# Designing a minibinder against UPF0122 protein DIU84_01775

The target is UPF0122 protein DIU84_01775, from a Bacillota bacterium.

Target sequence: MVERRVHLALLYDFYGPLLTDRQRRFIELHYHQDWSLGEIAAAFGISRQAVHDLVRRAVAALEEYEARLGLVRRYRRQREAVDSLARCLDQSQQLLAAWQERGDPEDLRRLRLSLRRGRRLAQRLLREV

Starting binder: MNYIKEYFGTLAILKFLVYLLKGLIDGDDPSDDDYDKAYDEFKKKVKSLNFSTDDKKIKKILKAFINIYEKLVKAND

Backbone model:
Amino acid sequence: MVERRVHLALLYDFYGPLLTDRQRRFIELHYHQDWSLGEIAAAFGISRQAVHDLVRRAVAALEEYEARLGLVRRYRRQREAVDSLARCLDQSQQLLAAWQERGDPEDLRRLRLSLRRGRRLAQRLLREV
Amino acid sequence: MNYIKEYFGTLAILKFLVYLLKGLIDGDDPSDDDYDKAYDEFKKKVKSLNFSTDDKKIKKILKAFINIYEKLVKAND
């Protein structure tokens, strides 16, 4: 449930401009503003089934764009790499503090290795563009 | 919210981060004029970013790197 709504939000953010105006409006009303299909049907003077069909077709179109373009998948990989880089730089800050406090050459060596790992993570993310 | 803008904004900042990390790691002079200019641009881009609440991790990474860079490079200037 929550993961599906997050996935749809990403699809809509990336591909929403490719939908028709009616498709965007119904997705916004139903998923963002929590209107029921019946409420949308009443407001637009069409059947509940017509609203359901349009929303379903709109979601299917978003998924088709993702199948072709993969931008949501690339965004998710970027976020995973960002998380790994955050942990790496947190470790680097700890090693920096230890080196500044004690002056141990081993802490400086570990800091340089941690920064190298951070660079590799960032470079891997950039290659996917 | 605006994930597309976040995606491309993050890529731009990562390019500067990789360049600055190369300077720190490879023993280049990080106070060299090219690195100073790149660092200033990096800080400007970080300041101009509007991340959603869900993107606090990118902001944390950028602040962590700025702290490391300031202590290793600018503290000795």

Every structure and outcome here comes from computational prediction, and no binding was measured.

## Y3->F

Problem: The starting binder, our first lead, has no reliable placement on the target, so its residues have no assignable contacts. What does removing the hydroxyl from Y3, in its first helix, do?

Solution: The modelled interaction is essentially unchanged. Placement stays uncertain, and the lead is kept.

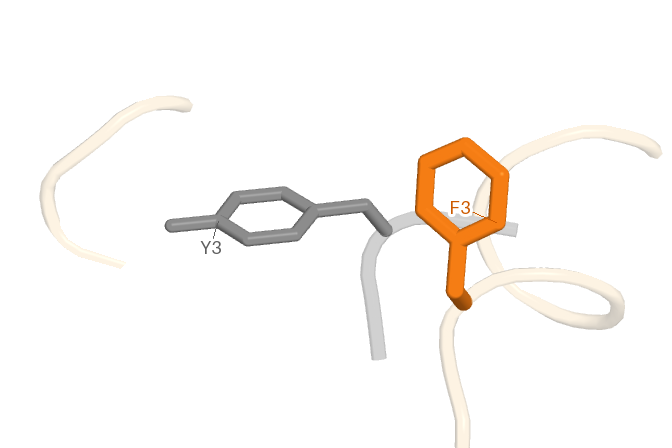
Close-up of Y3->F, with the old side chain gray and the new one orange; target residues, blue in these views, are too distant to appear. Only one of the repeated predictions is pictured each time, with dashes for its possible hydrogen bonds; the description keeps to bonds found in a majority of the models.

## I4->L and D55->E

Problem: These substitutions move a branch point in the binder's first helix and lengthen an acidic loop residue. How does the pair fare?

Solution: The predicted interaction weakens, and both are dropped. Even conservative changes may carry a cost, though these cannot be judged separately.

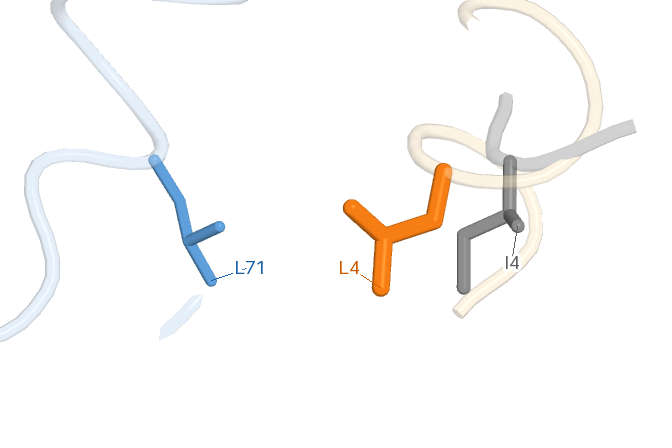
I4->L, shown with target L71.

## L21->N

Problem: What happens when a hydrophobic side chain in the binder's first helix becomes a small polar amide?

Solution: This candidate has a weaker modelled interaction and is discarded. No contacts can be trusted, but asparagine offers less nonpolar surface and suits helices less well, and either could matter.

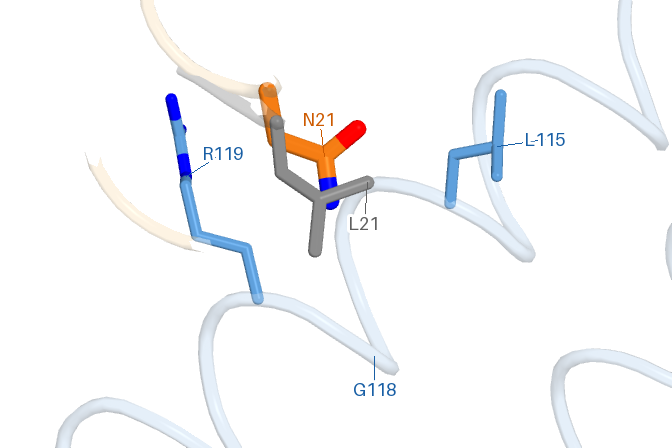
L21->N, with target L115, G118 and R119.

## L14->V

Problem: Valine keeps this first-helix position hydrophobic but is shorter and branches nearer the backbone. What follows?

Solution: The computed interaction gets weaker, so L14 stays. Leucine's reach or helix preference may be useful, although the position of the binder remains unresolved.

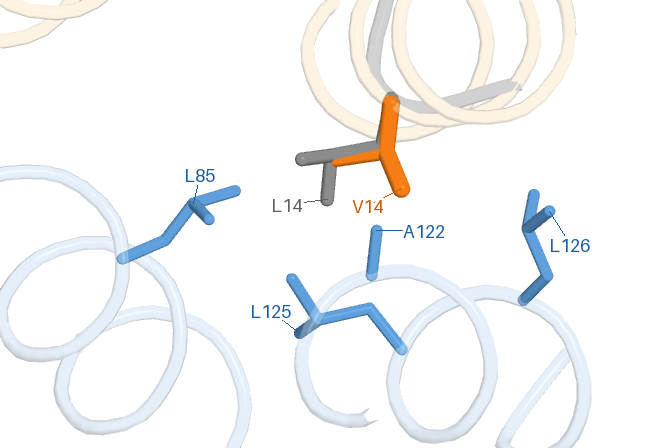
L14->V, with target L85, A122, L125 and L126.

## K57->G and L72->K

Problem: In the binder's third helix, one substitution removes a charged side chain and the other introduces one. What is their joint effect?

Solution: Together they weaken the modelled interaction and are rejected. Glycine may loosen the helix, or lysine may disrupt a hydrophobic surface; the pair cannot distinguish these explanations.

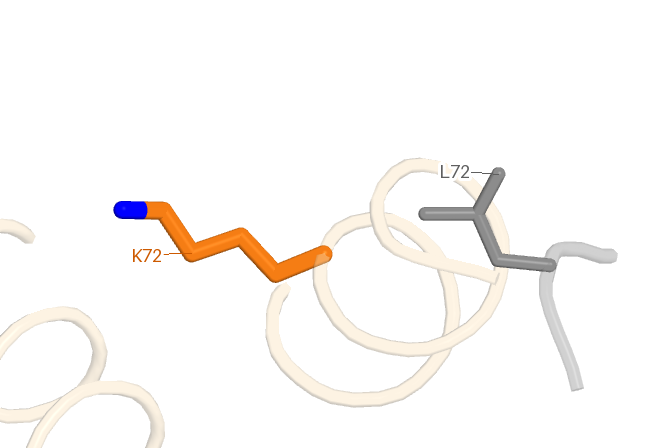
L72->K, with no target residue near enough to draw.

## L11->E and L21->Y

Problem: How does the binder respond when leucines in its first helix give way to an acid and an aromatic ring?

Solution: The predicted interaction is weaker, and both leucines remain. Without a dependable arrangement of the chains, neither the charge nor the bulk can be singled out.

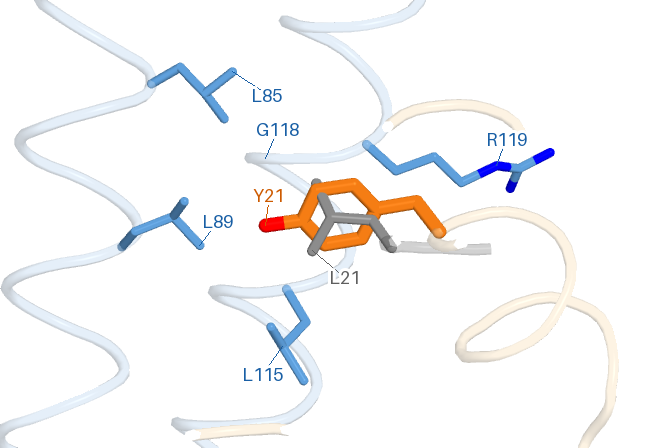
L21->Y, with target L85, L89, L115, G118 and R119.

## I13->V

Problem: Does trimming one carbon from I13, in the binder's first helix, matter?

Solution: The modelled interaction holds about level, and the current lead stands. The similar branched shapes may be interchangeable here, but placement is still uncertain.

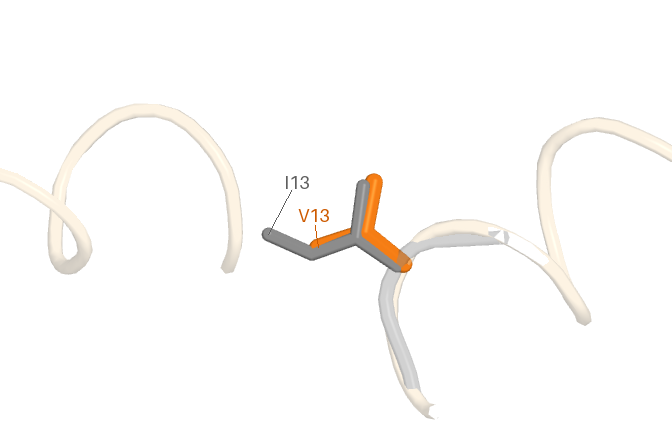
I13->V, with no target residue close enough to show.

## D54->W and D55->Q

Problem: Neighboring aspartates in a binder loop become a large aromatic residue and a neutral amide. What does that do?

Solution: The computed interaction weakens, so the loop is left alone. Lost negative charge or an altered loop shape could be responsible, with no reliable contacts to decide between them.

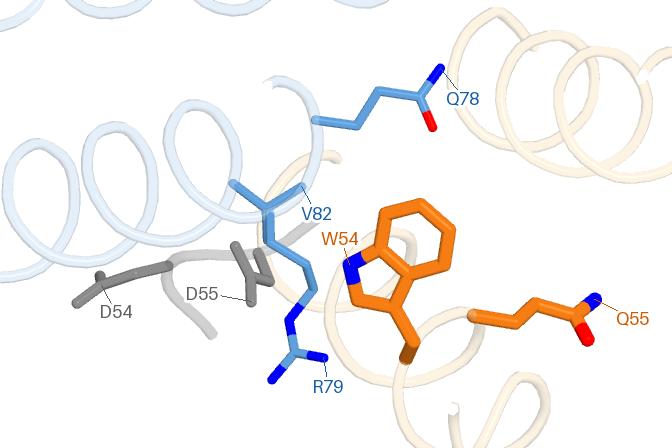
D54->W and D55->Q, with target Q78, R79 and V82.

## L14->K and K15->R

Problem: This candidate adds a positive charge to the binder's first helix and exchanges the basic residue beside it. How does it compare?

Solution: Its modelled interaction is weaker, and it is set aside. As with valine, replacing L14 accompanies a loss, though R15 could contribute here.

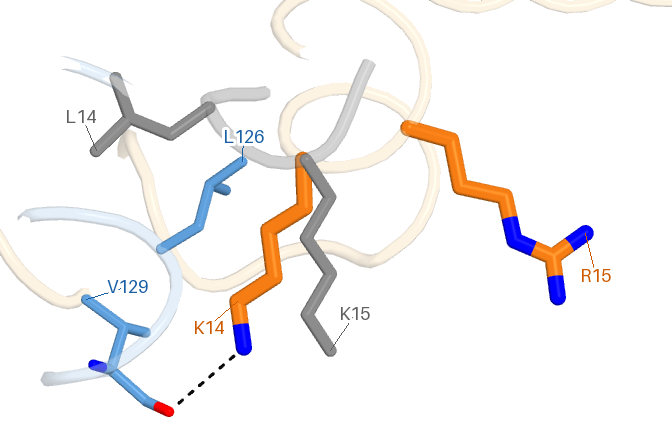
L14->K and K15->R, with target L126 and V129.

## L11->Y

Problem: What comes of placing a larger, hydroxyl-bearing ring at binder position 11, in the first helix?

Solution: The predicted interaction gets weaker, and L11 is retained. Both this and the earlier glutamate candidate are consistent with a preference for an aliphatic side chain, but neither yields contacts that explain it.

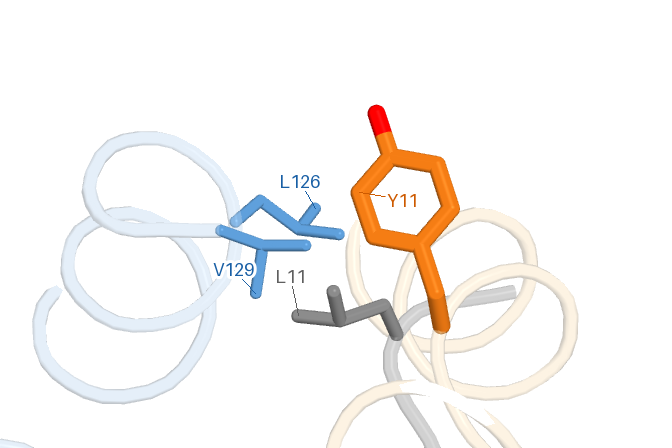
L11->Y, with target L126 and V129.

## V18->D

Problem: Like its neighbors in the binder's first helix, V18 has no established partner. What happens when this nonpolar residue becomes acidic?

Solution: The modelled interaction becomes far stronger, and this candidate is now the current lead. The binder takes up a well-defined position. D18 forms a salt bridge and a backbone-involving hydrogen bond with target R119, and it both hydrogen bonds to and rests against target Q123.

Valine can provide none of those polar bonds. Because they depend on charge and geometry, they probably select one alignment of the helices, where hydrophobic surfaces alone could fit together in several ways.

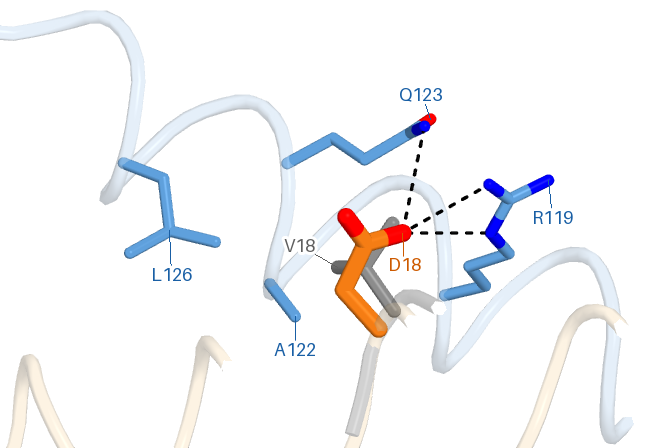
V18->D, with target R119, A122, Q123 and L126.

## K15->D and L72->H

Problem: In the current lead, binder K15 lies against target L126, while L72, in the third helix, touches target L96 and L111. What do an aspartate and a histidine do in their places?

Solution: The predicted interaction weakens sharply, and both are rejected. The binder no longer settles reliably. Aspartate lacks lysine's long carbon chain and histidine is more polar than leucine, so either could spoil contact with the target's leucines.

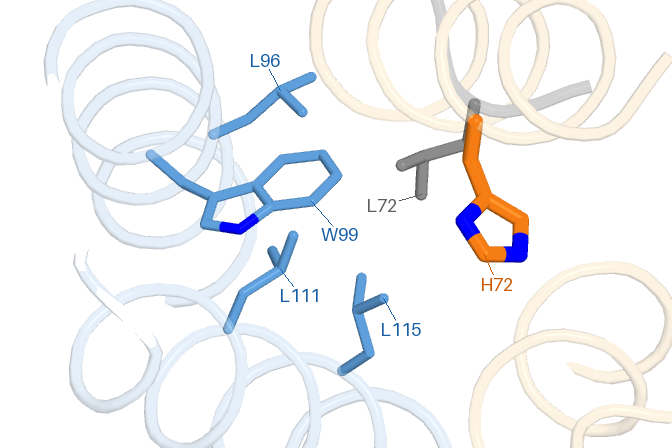
L72->H, with target L96, W99, L111 and L115.

## L21->A and I61->L

Problem: Binder L21 sits against target L115 and R119. Binder I61, in the third helix, meets target V82, L85, A86 and L89. What results from shrinking the first and reshaping the second?

Solution: A much weaker modelled interaction results, so the current lead is kept. Placement becomes uncertain again. Alanine may leave a gap beside L115, and leucine's different branching may fit poorly, but their effects are not separated.

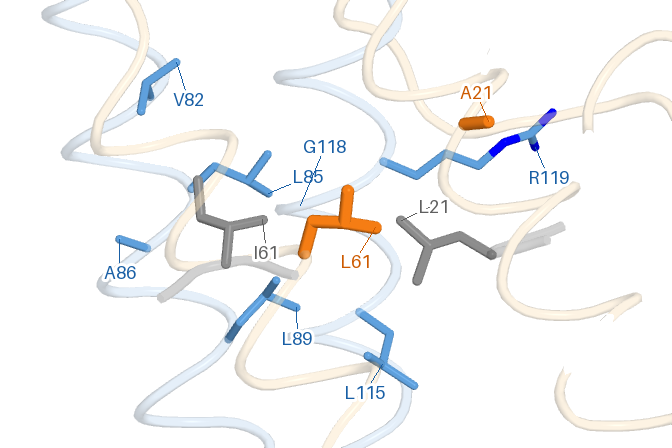
L21->A and I61->L, with target V82, L85, A86, L89, L115, G118 and R119.

## L21->Y

Problem: Tyrosine is now tried alone, with D18 present. How does it serve where binder L21 touches target L115 and R119?

Solution: The computed interaction is far weaker, and L21 stays. The candidate has no trustworthy placement. Taken with the asparagine and alanine candidates, this suggests a site that needs both leucine's size and its nonpolar character.

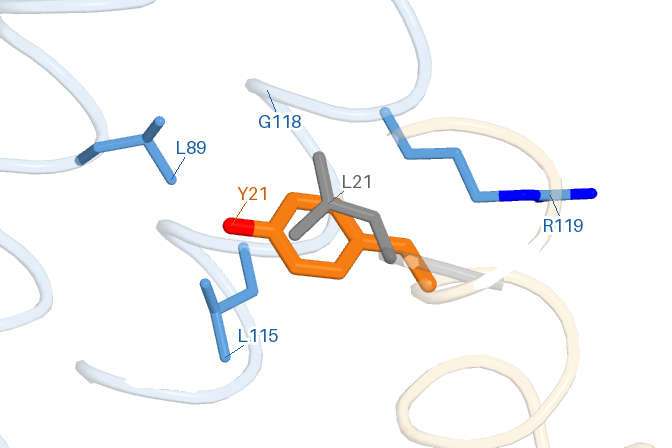
L21->Y, with target L89, L115, G118 and R119.

## L24->R

Problem: Binder L24, in the first helix, only grazes target R112. What does arginine do here?

Solution: The modelled interaction drops steeply, and the substitution is discarded. The defined placement is lost, which so slight a contact does not explain. Repulsion from the target's nearby arginines or disturbed packing within the binder are possibilities.

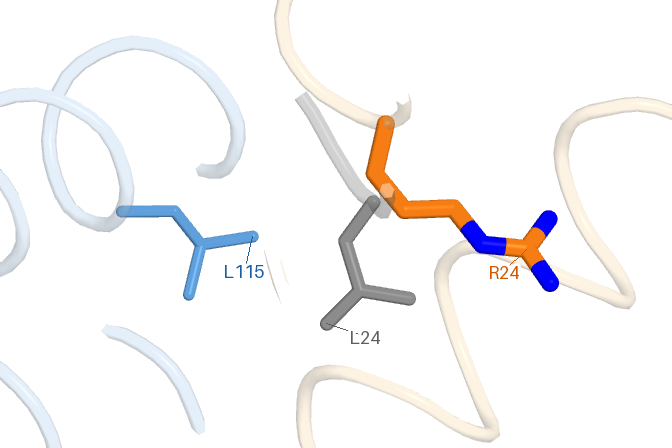
L24->R, shown with target L115.

## K57->L and I61->V

Problem: Binder K57 lies against target D83 and forms a salt bridge with it, while I61 touches target V82, L85, A86 and L89. What happens when the first loses its charge and the second is shortened?

Solution: The predicted interaction gets stronger, and both substitutions enter the current lead. L57 gives up the salt bridge but packs against target R79, V82 and D83. V61 keeps L85 and A86, and binder I68 gains contact with target L89. Meanwhile, binder I58 leaves target V82, and D18 stops packing against Q123 while retaining its hydrogen bond.

Broader packing at 57 and a smaller residue at 61 may let the third helix seat better. Neither substitution is tested alone, so the gain belongs to the pair.

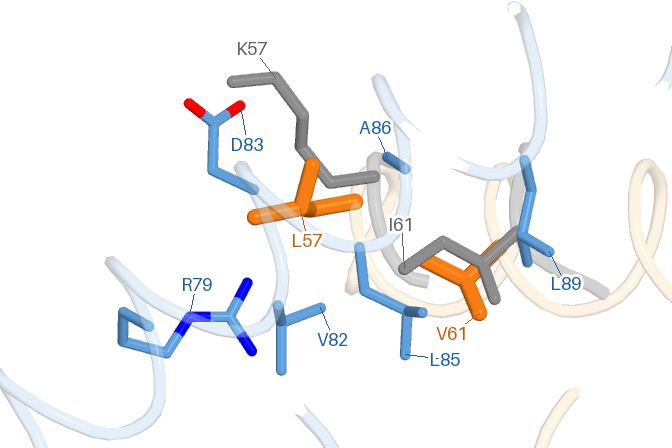
K57->L and I61->V, with target R79, V82, D83, L85, A86 and L89.

## The final design

The best design carries V18->D, K57->L and I61->V. Its modelled interaction is far stronger than the starting binder's, and its interface is predicted with confidence.

Final sequence: MNYIKEYFGTLAILKFLDYLLKGLIDGDDPSDDDYDKAYDEFKKKVKSLNFSTDDKLIKKVLKAFINIYEKLVKAND

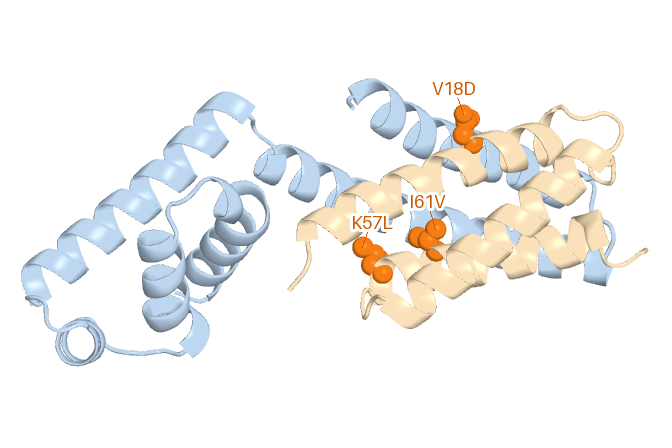
The whole final complex, with the target pale blue, the binder pale orange and the substituted side chains as orange spheres.

## What this target wants from a binder

The predictions favor a polar anchor amid closely fitted hydrophobic side chains. The clearest evidence is for aspartate at binder position 18, facing target R119 and Q123. Around it, they favor leucine at 21 against target L115 and R119, at 14 against A122, L125 and L126, and at 11 against V129.

Along the binder's third helix, the favored combination is leucine at 57, against target R79, V82 and D83, with valine at 61, against L85 and A86. Binder I68 and L72 extend this nonpolar surface to target L96.

Other modelled contacts have less direct support. Binder Y3, I4 and Y7 cover a patch including target D13, F14 and Y75. Binder D55 and K60 form salt bridges with target R79 and D90, respectively, and N67 hydrogen bonds to target Q93.

The predictions argue against asparagine or tyrosine at binder position 21, valine at 14, tyrosine at 11 and arginine at 24. Paired substitutions also suggest caution with polar residues at 72, an acid at 15, glycine at 57 and changes to the acidic loop. Added charge is favored where it meets a complementary partner, as D18 does.